User: The target is a DUF397 domain-containing protein from Streptomyces: MHTFHWQMSSYCGEGESCVHVAATARAIHITESADPSGAILTTTPGAFSTLVQALKGEREVTVGRPTGIEVVLGEDNTVRIRAAATPGTAVTTDRPRWDTFVRGVRAGEFDHFLART

The starting antibody Fv, numbered sequentially along each of its heavy (HC) and light (LC) chains, is: VH: QVQLQQSGPRLVRPSQTLSLTCAISGDSVSSPNVFWSWIRQSPSRGLEWLGRTHYYNSANNKYAVSVESRITVNPDTSRNQFTLQLNSVTPEDTALYYCARAQRPYPRTSALAYWGQGTLVTVSS VL: QSALTQPASVSGSPGQSITISCTGTSSDIKNLDGVHWYQQHPDKAPKVLLYEVSKRASGVSSRFSGSKSGNTASLTISGLQAEDQADYHCQSFDSNNRRVFGGGTKLTVL

Modelled complex:
């Protein structure tokens, strides 16, 4: 499905490639518009909520259970995002675009995905 | 349906400030992920993007290099509109002025999908 | 002039195919994956024709198609009709996230 209602951070410039988030009935979708693979990560609202709270520093990871979203920061400025439920699908981005997404998360821009999905 | 309605003067004297207004219906100037632009068109320059405003993050406001020292673009949530101010105009600023709204579908489409009707502004003595 | 170069004019006869090019001539222009095309009839505002190189806006005939190769995007109109006579503008972004329009192409249908 290529017509999701994608949202990016307001810290992304017009016409820039950015991390995007969308919701459908029971799922959260994440992609990055410059990823040549075109990968779309599909996850749960719960897993996304855990990621959002962790990025805000509002939730400690009190249990080391890898059931949510994994973010791997590579030495080559690469950032890979995958969900434990679909480990074969990874969204590839870079550190600046990831940091821009984190700024948006910390500004509360994605909070409505947690309450309404 | 989103509609953009322009208003403002058609004649401005050199050295004065050109002020135009774009009223929005069917949408809000404060809509997230939406950018609001001004564009002008003249025979000598064709279409020229002048600048944009973004309600959520004014750091995303950008202006064309050719006018950046003289221009501001501001949202007005109380009247659901956005404005153009271009200071110190000269006859070279004579043009047909448009407001426009971009929408951002995946992946990075920012096509100017909605345009105002246009305002021909003449700058002369 | 513009960092996006278009031919000033192109002409064709009804039923023919024509192509309008849009070439990034400056390192300041980002890759053309985000190029958009607008059609403008006289005394009208531009309308989105194609976005993201090749995607047609709602209601746009399949006679309009787009492609890119290297630093050049192309708009192709097949089965030319009289109403296709208009100005055509390409638009992209520069490296500072500013919109840049090409100089425009006047299409004449003979």

Expert: Every structure and binding outcome here comes from computation, not experiment.

User: The first candidate combines HC F35H and HC R108S. The phenylalanine rests against target M8 and E14, while the arginine grazes S17 and S33. What happens?

Expert: The modelled interface deteriorates sharply, leaving no reliable pose. Losing the phenyl ring's packing may matter, but the two effects cannot be separated.

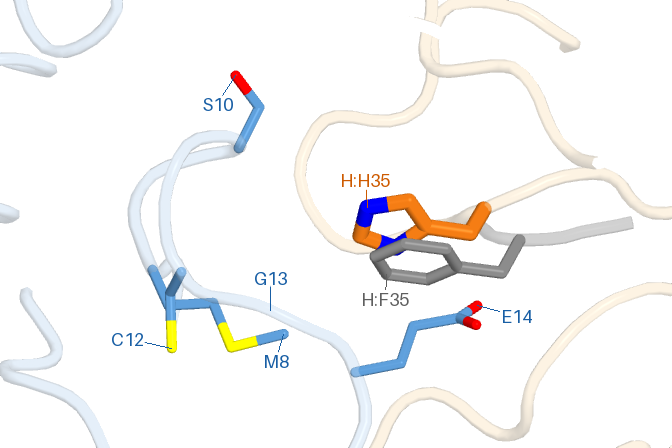
HC F35H is shown with the old side chain gray, the new one orange, and target M8, S10, C12, G13 and E14 blue. Throughout, dashed lines are the polar contacts of just the one model drawn; some don't hold up in repeat predictions, and the text doesn't count them.

User: What about HC N60G with LC N97S? HC N60 hydrogen-bonds to the target backbone at S10 and C12; LC N97 does so at E14 and contacts G13.

Expert: This scores below the starting design. Serine preserves its predecessor's contacts, but glycine cannot supply the amide's hydrogen bonds, the likelier cost.

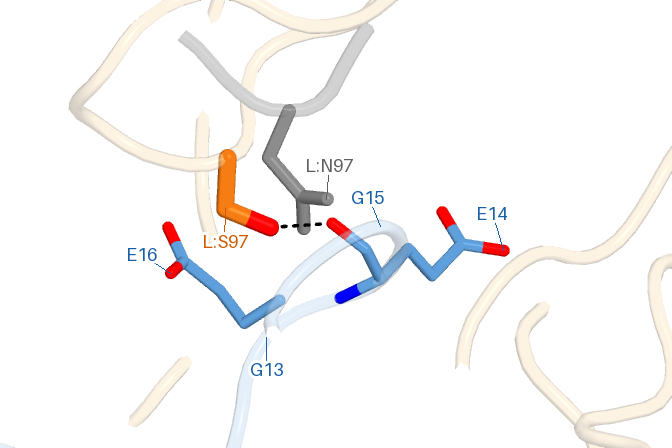
LC N97S appears beside target G13, E14, G15 and E16.

User: And LC G34Q, where the CDR-L1 glycine has no consistent target contact?

Expert: The modelled interface improves, making this the template for subsequent mutations. Glutamine brushes target G15, and LC N97 gains packing against E16. The added reach may help support this target loop.

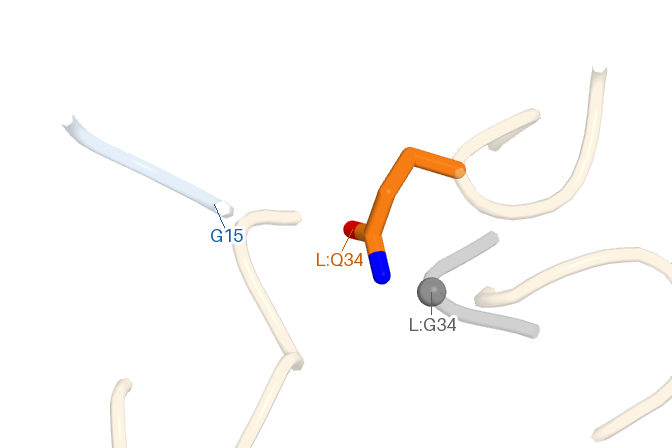
LC G34Q is drawn with target G15.

User: HC F35 now lies against target G13 and E14. How does HC F35W fare?

Expert: It underperforms in silico. Tryptophan still meets target E14, but HC N60 loses its bonds to the target backbone, suggesting that the larger ring disturbs the neighbouring fit.

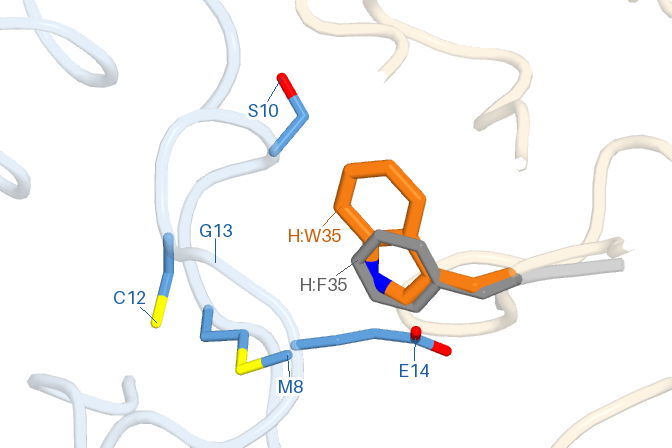
HC F35W appears with target M8, S10, C12, G13 and E14.

User: Suppose HC N60P accompanies LC N97S. The HC asparagine bonds to target S10 and C12; the LC one bonds to E14 and touches G13 and E16.

Expert: The modelled interaction gets weaker. Proline makes no lasting contact, serine loses target E16, and CDR-H2 contacts around S10 rearrange. Again, the missing HC amide is a plausible cause.

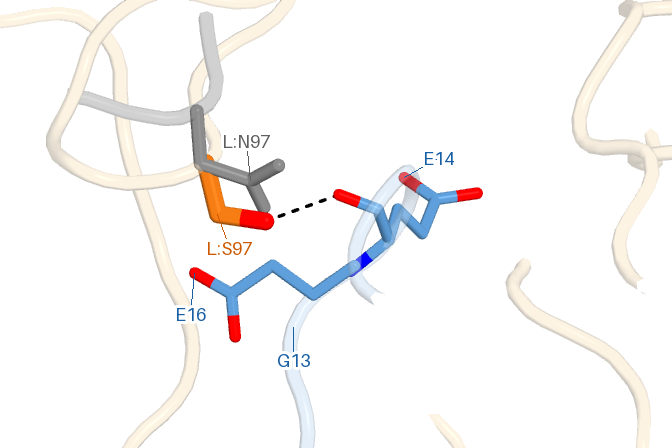
LC N97S is shown near target G13, E14 and E16.

User: Next is HC F35K with HC R52H. The ring contacts target G13 and E14, and the arginine forms a salt bridge with E14.

Expert: This scores far below the template, with no dependable pose. Histidine is shorter than arginine and mostly neutral, so the pair probably sacrifices charge pairing as well as aromatic packing.

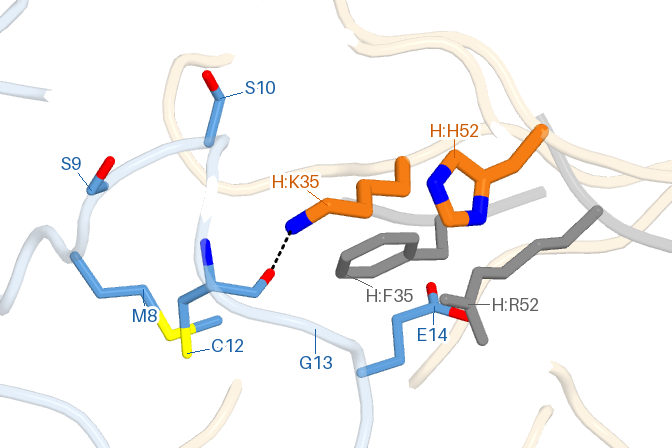
HC F35K and HC R52H appear with target M8, S9, S10, C12, G13 and E14.

User: Does LC V35L matter? This CDR-L1 valine has no persistent target contact.

Expert: The prediction is essentially unchanged, and the template keeps valine. Leucine doesn't engage the target either, which probably explains it.

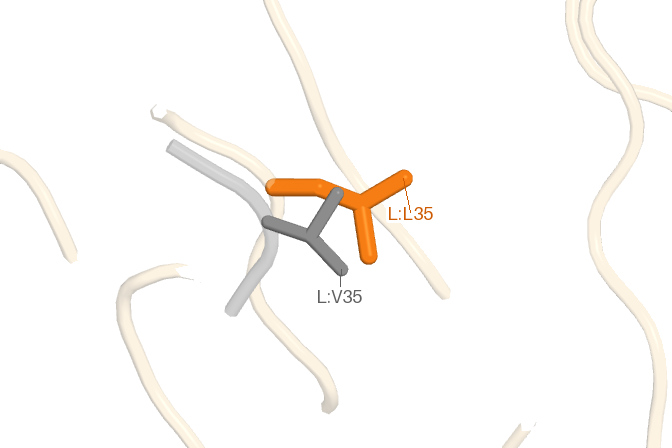
LC V35L is shown with no target residue near enough to draw.

User: How about HC N57Y plus LC R99K? The asparagine contacts target S10 and Y11, bonding to the S10 backbone; the arginine salt-bridges E14.

Expert: The candidate underperforms badly in silico and cannot be placed with confidence. Tyrosine may crowd the loop, or lysine may miss arginine's bonding geometry despite keeping its charge.

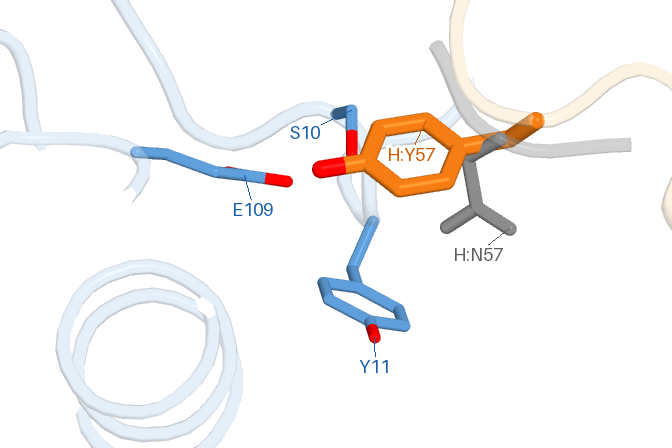
HC N57Y is overlaid on the earlier pose, with target S10, Y11 and E109.

User: Consider HC P105T with LC N97D. The proline skims target F4; the asparagine touches G13 and E16 and bonds to the E14 backbone.

Expert: The modelled interaction gets stronger, and both mutations join the template. Aspartate bonds to the target backbone at E14 and G15, despite the like-charged E16 nearby. Threonine has no stable contact, but HC R104 gains a bond to the target G13 backbone and packing on E14, while HC Y106 reaches S33. Better backbone recognition or a relaxed CDR-H3 could be responsible; neither mutation is tested alone.

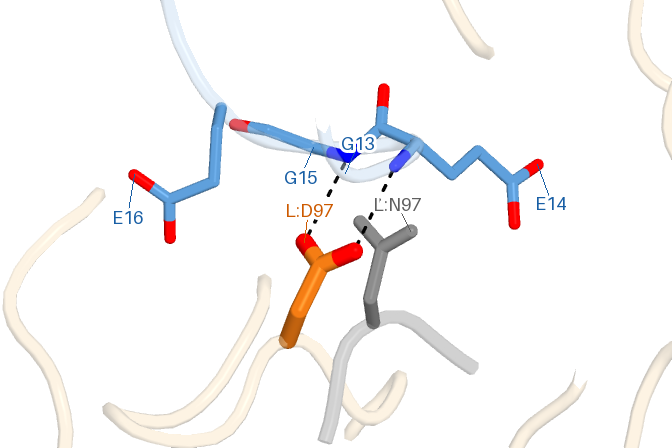
LC N97D appears beside target G13, E14, G15 and E16.

User: What does HC H54L do? This CDR-H2 histidine only grazes target S10.

Expert: It outperforms the template in silico and is carried forward. Leucine touches target S10 just as lightly, so the contacts don't explain the gain.

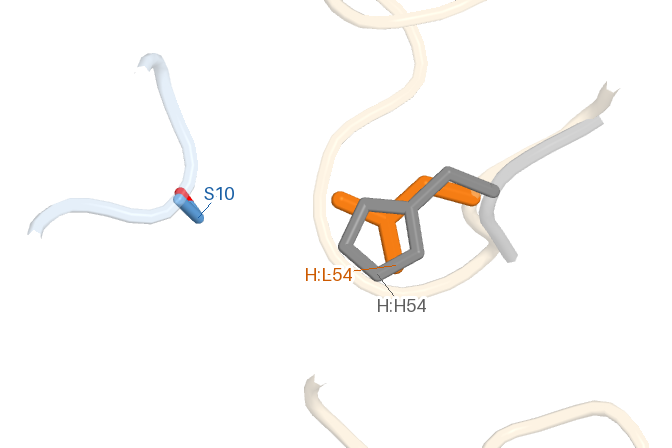
HC H54L is drawn with target S10.

User: And HC N57A? The asparagine hydrogen-bonds to target S10 and lies against S10 and Y11.

Expert: The modelled interface deteriorates. Alanine retains packing on target S10 but loses the bond and the Y11 contact, suggesting that the amide's polarity and reach matter.

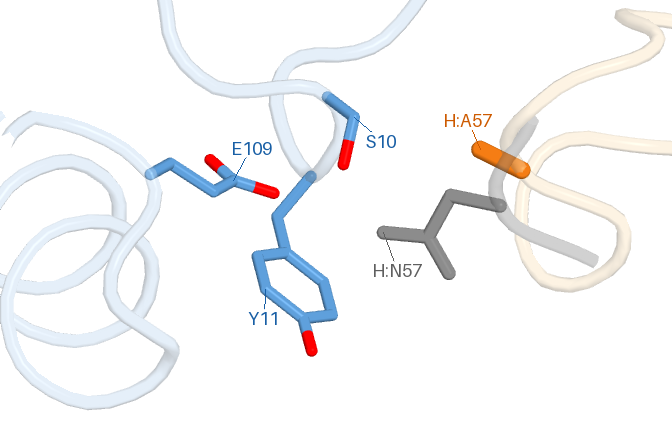
HC N57A is shown with target S10, Y11 and E109.

User: Take HC F35N with LC Q34Y. The phenylalanine contacts target E14; the glutamine now rests on G15 and bonds to its backbone.

Expert: The modelled interaction gets much weaker. Tyrosine preserves the target G15 contacts, but asparagine disengages, the pose shifts, and HC R52 loses its salt bridge. This points toward the missing HC ring, without isolating it.

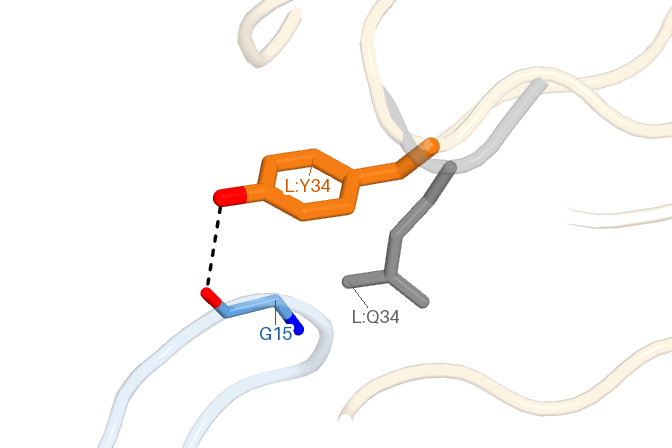
LC Q34Y appears with target G15, the old binder overlaid on the new pose.

User: HC A59 sits against target Y11. What follows from HC A59E?

Expert: It scores about level with the template, so alanine stays. Glutamate trades that packing for a salt bridge to target R103, in a helix, apparently an even exchange.

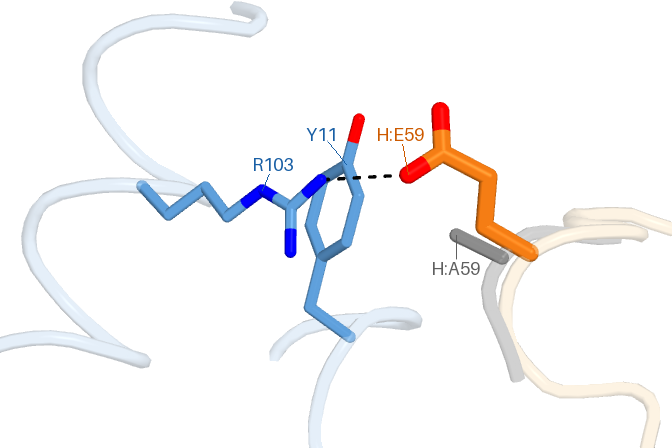
HC A59E is drawn with target Y11 and R103.

User: What about HC N33G, in CDR-H1, where asparagine lightly touches target M8?

Expert: This scores below the template. Glycine still brushes target M8, but the pose moves, gaining contacts at W6 and Q7 while HC N57 and HC A59 lose Y11. The asparagine may help position the binder indirectly.

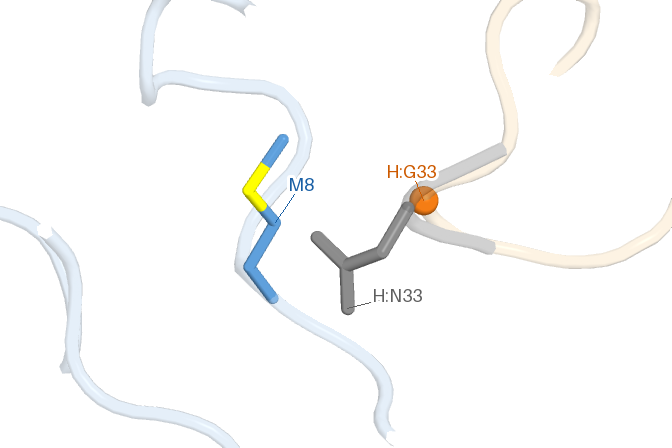
HC N33G appears with target M8, the old binder superimposed on the new pose.

User: Another candidate pairs HC S110R with LC R99N. The serine packs against target E14, and the LC arginine salt-bridges it.

Expert: The modelled interface deteriorates severely. Neither replacement holds a target contact, and HC R52 loses its packing on E14. An arginine added elsewhere apparently cannot replace a well-placed one, though its bulk may also hurt.

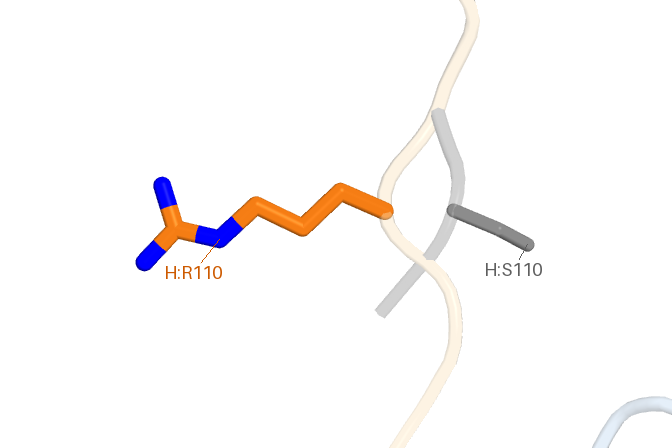
HC S110R is shown with the old binder overlaid on the new pose and no target residue within drawing range.

User: And LC D97Y? The aspartate touches target G13 and E16 and bonds to the E14 and G15 backbone.

Expert: It underperforms in silico. Tyrosine lies against target G15 and E16 without those bonds, and HC R104 loses its E14 packing. The bonds seem to outweigh any relief from charge repulsion.

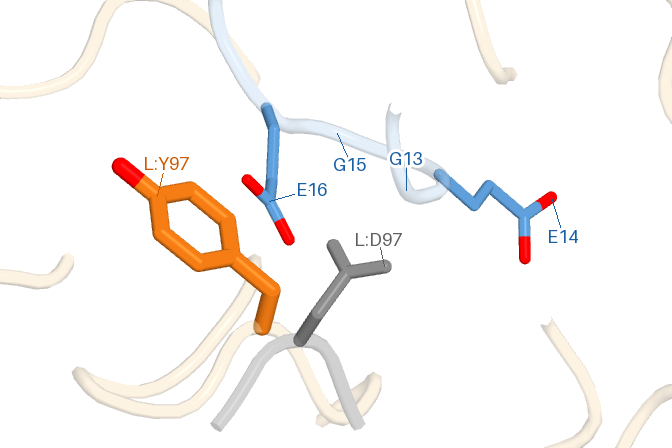
LC D97Y appears beside target G13, E14, G15 and E16.

User: Which design is best overall?

Expert: The one carrying HC H54L, HC P105T, LC G34Q and LC N97D, which scores far above the start and has a confidently predicted interface: VH: QVQLQQSGPRLVRPSQTLSLTCAISGDSVSSPNVFWSWIRQSPSRGLEWLGRTLYYNSANNKYAVSVESRITVNPDTSRNQFTLQLNSVTPEDTALYYCARAQRTYPRTSALAYWGQGTLVTVSS VL: QSALTQPASVSGSPGQSITISCTGTSSDIKNLDQVHWYQQHPDKAPKVLLYEVSKRASGVSSRFSGSKSGNTASLTISGLQAEDQADYHCQSFDSNDRRVFGGGTKLTVL

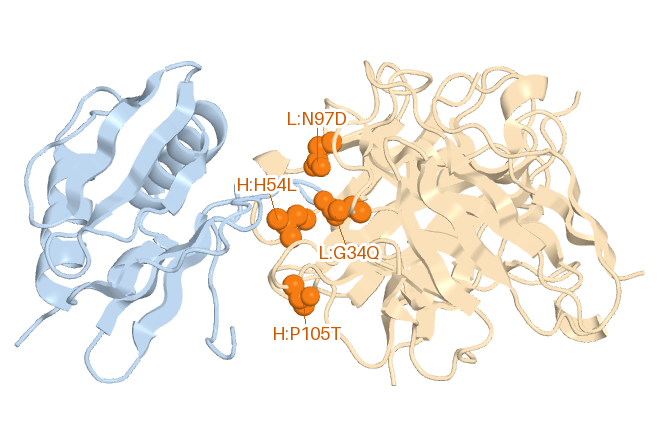
The final complex shows the target pale blue, the binder pale orange, and side chains changed from the start as orange spheres.

User: What does this target want from a binder?

Expert: The predictions favor a close fit around the target loop from S10 to E16. Target E14 is central, with salt bridges from HC R52 and LC R99 and packing from aromatic HC F35 and LC F93 and small HC S110.

They also favor compact hydrogen-bonding groups: HC N57 and HC N60 along target S10 to C12, and LC D97 at the E14 and G15 backbone, with the longer LC Q34 reaching G15. HC R104 adds bonds to the target backbone, while aromatic HC Y106 covers target W6, H20, T31 and S33. Leucine is preferred to histidine at HC 54, for unclear reasons.

The predictions discourage enlarging HC F35, trimming HC N33 or HC N57, and putting tyrosine at LC 97. Paired mutations also caution against polar replacements for HC F35, removing the HC N60 amide, or replacing either arginine that salt-bridges target E14.